Mutating a minibinder against a stress-response A/B barrel protein

The target is a stress-response A/B barrel domain-containing protein from Mycobacteriales, or possibly one domain of it: MPVIHVVTFTFAPDVADEVMADLGAALDDFAPRTGAIRYYHGPDIGVRDGNAHYAVTAVFEGRNAFLDYISDPEHLRLIRDKVAPHLQSRSAVQFDVAPDGFNSPRDAAVFGSAR

The starting binder has 84 residues: SRRLEELRELVRGEFEAALESFKDNELVRQGIRSAQRRFEESSASLSRRIEDAILFFEQLAVDHPAGVNSAPVDYLRSAYEASQ

This is the structural model for those sequences.
């Protein structure tokens, strides 16, 4: 059963723009080795004050693939080096998605054929 | 070195302590077992494998502050740094 992972990062108020750019480059480089079916990340687009600054969302084939991801030393070093020095708060959730439980035909065509 | 060999045994013990601490949380236990397999099966140097495990324990302590005794993890970090 696929798992969707969502995490948001709120950085210290004085965080420099190059911090988020550097994080994004590191995540782009790491993405092929995450084991994720889909791996998305980016800065908040600014619709509401008080939003988090940066997010990662990903689709894993199952819970074991996600658990391998969060324990991967390359991932842990990336977090230590690129996120932790600037981090004010973090919020995350993971949830199961049935293969044909997508709410959009386009999403079902992209994700629902992972079997 | 003999110091890294001692740290290897302490890392093994810390994995077992973590598994016992999370005996009622199968998802957390599966994550601990994944890290434990990486530690035992990696072809990296013993020094790299030890630091990889320490990184995992440090993050586990952040994620589960009530479930992880930070003192042995802090000791592992300090002893690892001293061995370099």
């Amino acid at each position: 059963m696929p798992v969707i992972h969502v995490v948001t990062f709120t950085f210290a108020p004085d965080v420099a723009d190059e911090v988020m750019a550097d994080l994004g480059a590191a995540l782009d480089d790491f993405a092929p080795r995450t084991g994720a079916i889909r791996y998305y990340h980016g800065p908040d687009i600014g619709v509401r004050d008080g939003n988090a600054h940066y997010a990662v969302t990903a689709v894993f084939e199952g819970r074991n693939a996600f658990l391998d991801y969060i324990s991967d030393p390359e991932h842990l070093r990336l977090i230590r080096d690129k996120v932790a020095p600037h981090l004010q708060s973090r919020s995350a959730v993971q949830f199961d998605v049935a293969p044909d439980g997508f709410n959009s035909p386009r999403d079902a065509a992209v994700f629902g054929s992972a079997r | 070195s003999r110091r890294l060999e001692e740290l290897r045994e302490l890392v093994r013990g810390e994995f077992e302590a973590a598994l016992e601490s999370f005996k009622d949380n199968e998802l957390v236990r599966q994550g601990i077992r994944s890290a434990q397999r990486r530690f035992e099966e990696s072809s990296a140097s013993l020094s790299r494998r030890i630091e990889d495990a320490i990184l995992f324990f440090e993050q586990l302590a952040v994620d589960h502050p009530a479930g992880v005794n930070s003192a042995p993890v802090d000791y592992l970090r300090s002893a690892y740094e001293a061995s370099q």

The site is a mostly helical stretch of the target from Arg63 to Arg80. Helix 2 of the binder lies against target Leu67, Asp68 and Ser71 and reaches Pro73. Helix 3 covers target Leu76 and brings acidic side chains up to target Arg77 and Arg80.

Every structure and binding outcome here comes from prediction, and none from measurement. Each mutant is made from, and compared with, the incumbent, the best design up to that point.

1. Q30R replaces a helix 2 glutamine that rests on target Leu67. The predicted effect is positive, and the mutant becomes the incumbent. The arginine rests on the same leucine, so the contacts do not explain the gain.

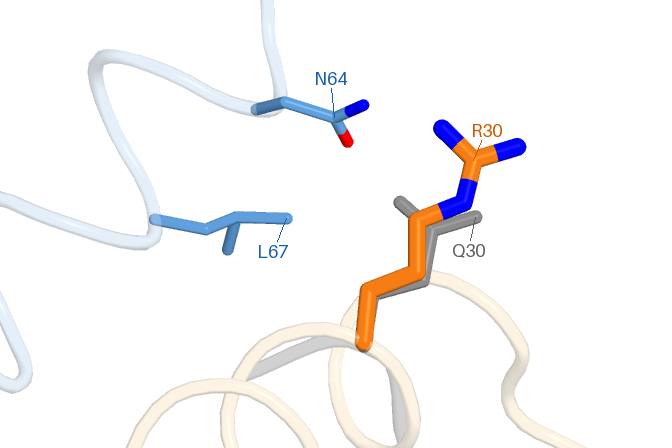
Q30R beside target Asn64 and Leu67, with the old side chain gray, the new one orange and target residues blue. Only one of the repeated predictions is pictured each time, with dashes for its possible hydrogen bonds; the discussion ignores those that don't recur across predictions.

2. G31A adds a methyl group to a helix 2 glycine that only grazes target Leu67 and Ser71. Predicted binding is essentially unchanged, and the incumbent stays. Alanine does settle against Leu67, but one methyl probably buries too little surface to matter.

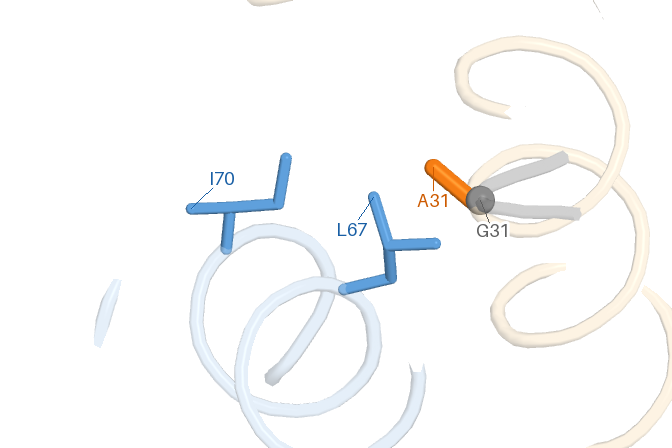
G31A with target Leu67 and Ile70.

3. S34R changes a helix 2 serine that hydrogen-bonds to target Asp68 and Ser71. The mutation is computed to be favorable and is carried forward. Arginine lies along target Asn64, Leu67 and Asp68 and forms a salt bridge with the aspartate. Charge pairing and broader contact plausibly outweigh the serine's hydrogen bonds.

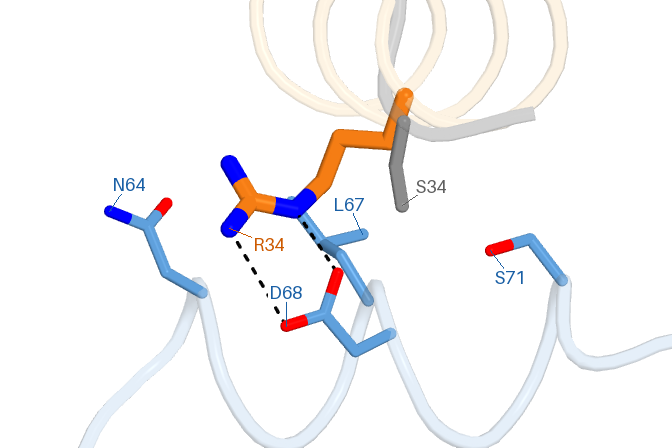
S34R with target Asn64, Leu67, Asp68 and Ser71.

4. D52N neutralizes a helix 3 aspartate that touches target Pro73 and forms a salt bridge with target Arg77. It is predicted to be tolerated, without gain, so the incumbent stands. Asparagine keeps the proline contact and hydrogen-bonds to the arginine, apparently an adequate substitute. Binder Arg38 also loses its bond to the backbone of target Ser71.

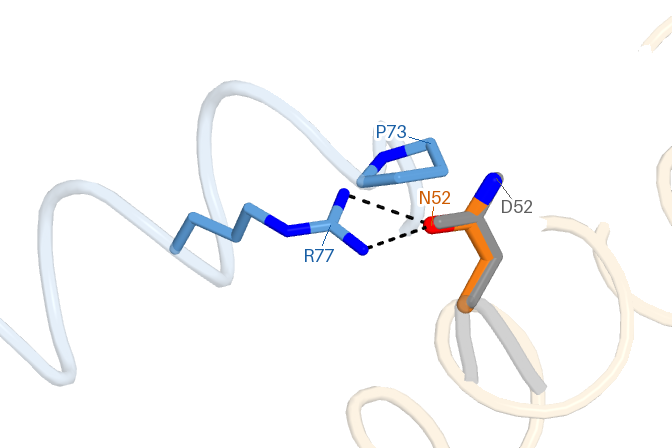
D52N with target Pro73 and Arg77.

5. R38L removes a helix 2 arginine that leans on target Pro73 and hydrogen-bonds to both the side chain and backbone of target Ser71. The change is predicted to diminish binding sharply and is dropped. Leucine scarcely reaches either residue, which suggests that a short, branched hydrocarbon cannot cover this largely polar patch.

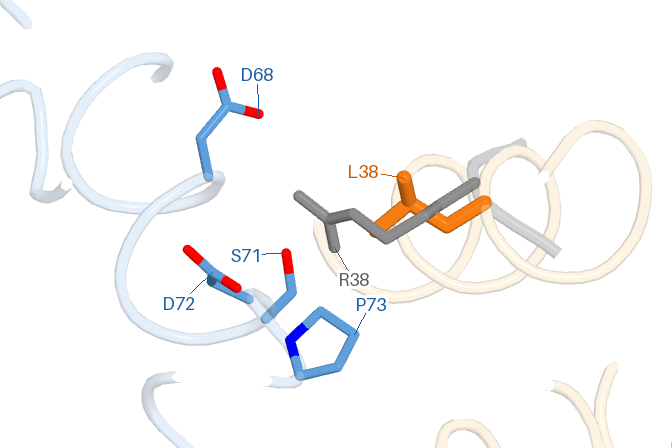
R38L with target Asp68, Ser71, Asp72 and Pro73.

6. Q59M alters a helix 3 glutamine lying against target Leu76. The computed effect is neutral, and the glutamine stays. Methionine makes the same contact, while binder Arg38 loses its bond to the backbone of target Ser71. Extra hydrophobicity seems to add little here.

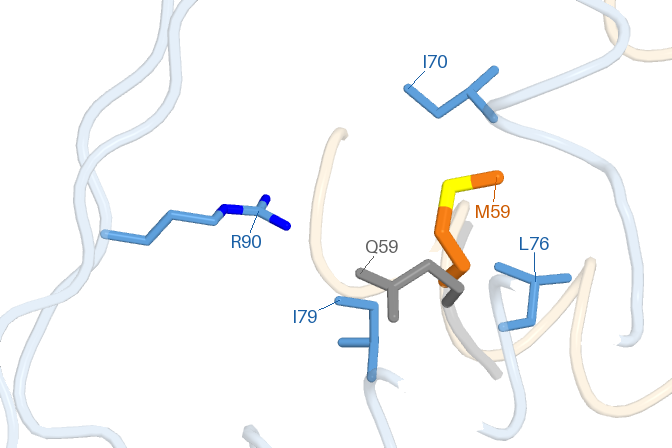
Q59M with target Ile70, Leu76, Ile79 and Arg90.

7. R34H exchanges the arginine that spans target Asn64, Leu67 and Asp68. The predicted effect is negative, so arginine is retained. Histidine still touches Leu67 and Asp68, but loses Asn64 and offers a hydrogen bond in place of the salt bridge. Binder Arg38 now pairs with Asp68 and releases the backbone of target Ser71. Position 34 appears to need both reach and a charge of its own.

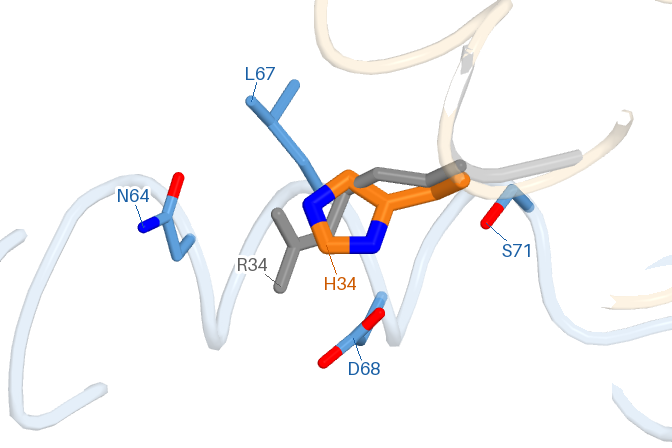
R34H with target Asn64, Leu67, Asp68 and Ser71.

8. L55Y enlarges a helix 3 leucine nestled among target Leu76, Arg77 and Arg80. This is computed to be strongly unfavorable and is discarded. Tyrosine keeps all three contacts and adds a hydrogen bond to Arg80, but binder Glu51 loses its salt bridges to both target arginines. The bulky ring probably disturbs their arrangement, at a cost one hydrogen bond cannot repay.

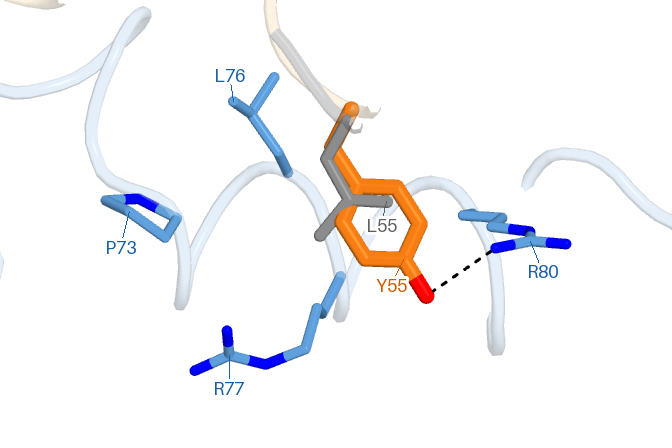
L55Y with target Pro73, Leu76, Arg77 and Arg80.

9. G31L/D52N changes both the glycine that skims target Leu67 and Ser71 and the aspartate that meets target Pro73 and Arg77. The pair is predicted to boost binding and becomes the incumbent. Leucine fits against target Leu67, Ile70 and Ser71, while asparagine again trades the salt bridge for a hydrogen bond. Binder Arg38 gives up both bonds to Ser71. Since D52N alone is neutral, the gain likely comes from leucine covering nonpolar surface that glycine leaves open.

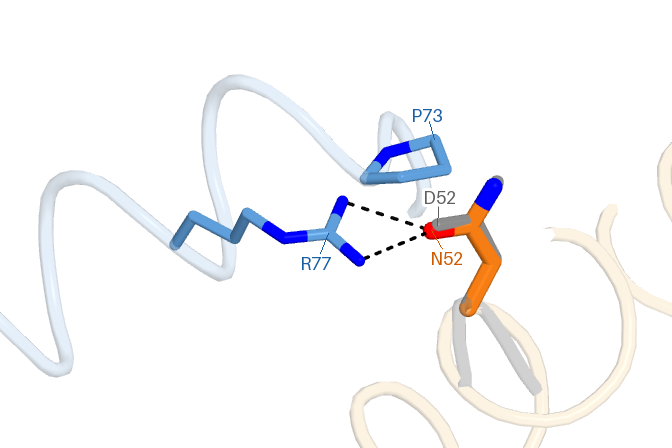
The D52N mutation of this pair, with target Pro73 and Arg77.

10. L55Q puts a polar amide in place of the leucine held by target Leu76, Arg77 and Arg80. It is predicted to be severely damaging, and the incumbent remains. Glutamine makes only glancing contact with these residues and target Pro73. Among other shifts, binder Glu51 loses its bridge to target Arg77. The position seems to need a hydrocarbon against the target's leucine and the aliphatic stems of its arginines.

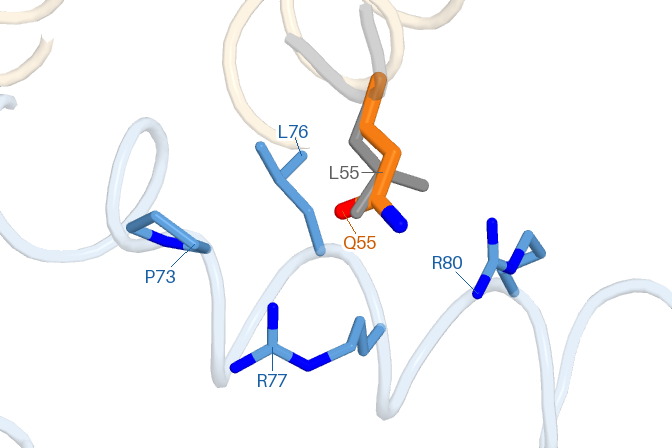
L55Q with target Pro73, Leu76, Arg77 and Arg80.

11. R48Q removes a helix 3 positive charge that sits close to the like charge of target Arg77. Predicted binding hardly moves, and the mutation is not kept. Glutamine just brushes that arginine, and binder Arg34 loses a hydrogen bond it makes to target Asn64 in the incumbent. The repulsion may be mild, or its relief offset by that loss.

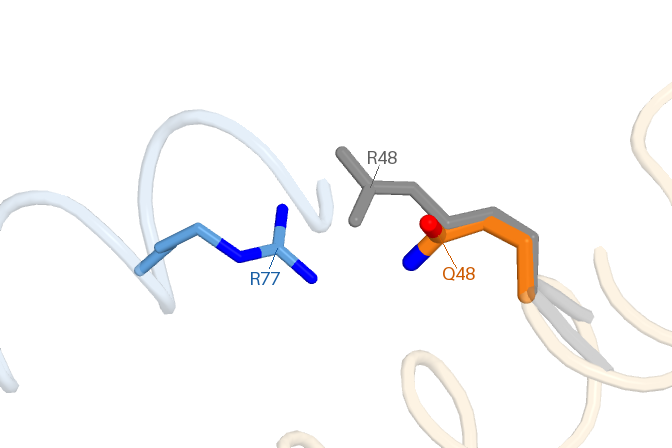
R48Q with target Arg77.

12. L27V/R30V places two valines in helix 2. Binder Leu27 lightly touches target Arg63 and Leu67, while binder Arg30 rests on Leu67 and by now hydrogen-bonds to target Asn64. The predicted effect is strongly negative, and neither mutation is retained. The valines keep similar contacts, but the bond to Asn64 disappears and binder Leu31 leaves target Ile70, although binder Arg38 regains its bonds to target Ser71. Valine's low helix propensity may contribute, but neither mutation can be blamed individually.

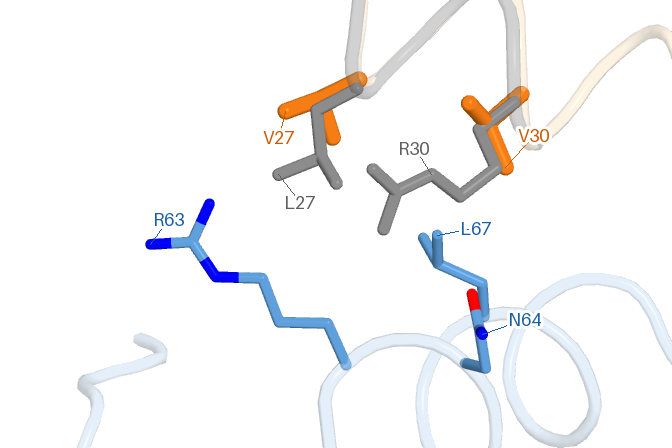
L27V/R30V with target Arg63, Asn64 and Leu67.

13. A35L enlarges a helix 2 alanine in marginal contact with target Ser71. The result is computed to be unfavorable, so alanine stays. Leucine presses on Ser71, while binder Phe56 loses its own contact with that serine. The added bulk probably crowds a spot that is already occupied.

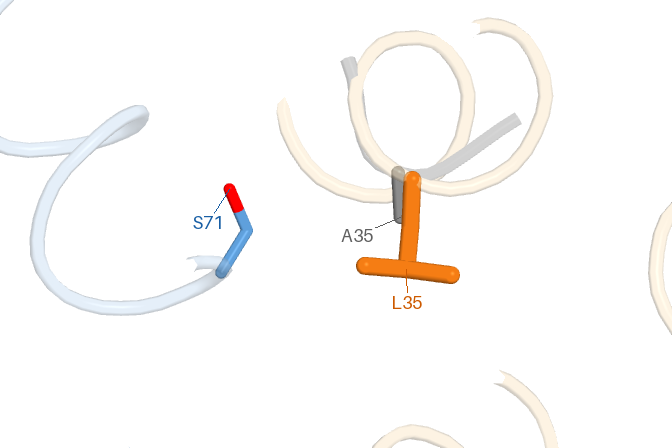
A35L with target Ser71.

14. E51Y replaces the helix 3 glutamate that forms salt bridges with target Arg77 and Arg80. The mutation is predicted to diminish binding and is set aside. Tyrosine hardly engages either arginine, and the loss of both charge pairs is the likely cause.

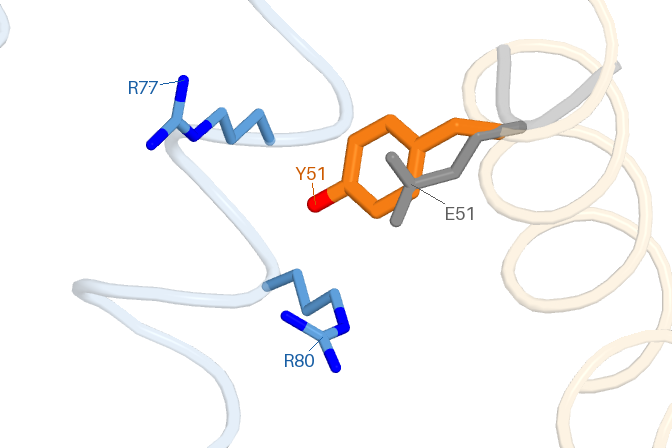
E51Y with target Arg77 and Arg80.

15. R30Q restores the starting glutamine where arginine bonds to target Asn64 and lies on Leu67. The reversion is predicted to be tolerated, with no advantage, and the incumbent keeps its arginine. Glutamine only skims both residues, and binder Arg34 loses its close packing with target Asp68. The earlier benefit of Arg30 may depend on context, fading once binder Leu31 and Arg34 also cover this patch.

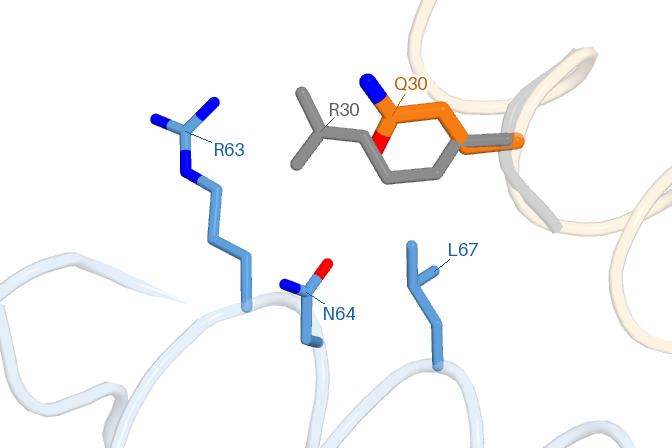
R30Q with target Arg63, Asn64 and Leu67.

16. R38H/N52D alters both interface helices. Binder Arg38 now bonds to the backbone of target Asp68 and lies across Ser71, Asp72 and Pro73, while binder Asn52 meets target Pro73 and Arg77. The computed effect is neutral, leaving the incumbent in place. Histidine retains contact with Ser71 and Pro73, and aspartate restores the salt bridge to Arg77, but binder Arg34, Leu55 and Phe56 each lose an interaction. Histidine may cover this patch better than leucine does, though the two mutations could also offset each other.

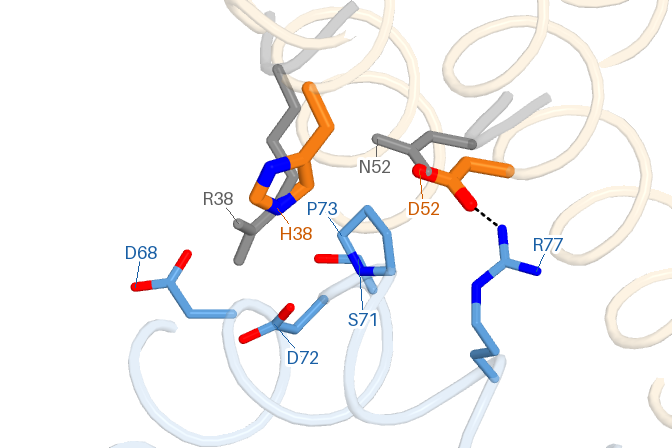
R38H/N52D with target Asp68, Ser71, Asp72, Pro73 and Arg77.

The best design overall is mutant 9, which carries Q30R/G31L/S34R/D52N: SRRLEELRELVRGEFEAALESFKDNELVRRLIRRAQRRFEESSASLSRRIENAILFFEQLAVDHPAGVNSAPVDYLRSAYEASQ

It is predicted to bind far better than the starting design, and its interface is modelled with confidence.

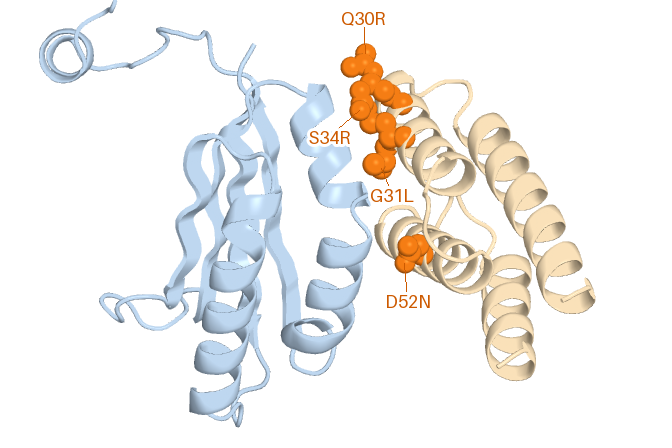
The final complex, with the target pale blue, the binder pale orange and the side chains of Q30R/G31L/S34R/D52N as orange spheres.

On binder helix 2, the predictions favor a leucine-sized hydrophobic residue at position 31 to cover target Leu67 and Ile70, and arginine at 34 to pair with target Asp68. Position 38 suits a polar side chain that reaches target Ser71 and Pro73, namely arginine or possibly histidine. Arginine at 30 helps the starting design but appears dispensable later.

On helix 3, they favor leucine at 55 against target Leu76, Arg77 and Arg80, with glutamate at 51 bridging the two arginines. Binder Phe56 meets target Ser71 and binder Asp63 pairs with target Arg90, though neither is tested by mutation. Positions 48, 52 and 59 accept the alternatives tried.

The largest predicted penalties come from tyrosine or glutamine at 55, leucine at 38, and valines at 27 and 30 together. Histidine at 34, extra bulk at 35 and tyrosine in place of the acid at 51 are also best avoided.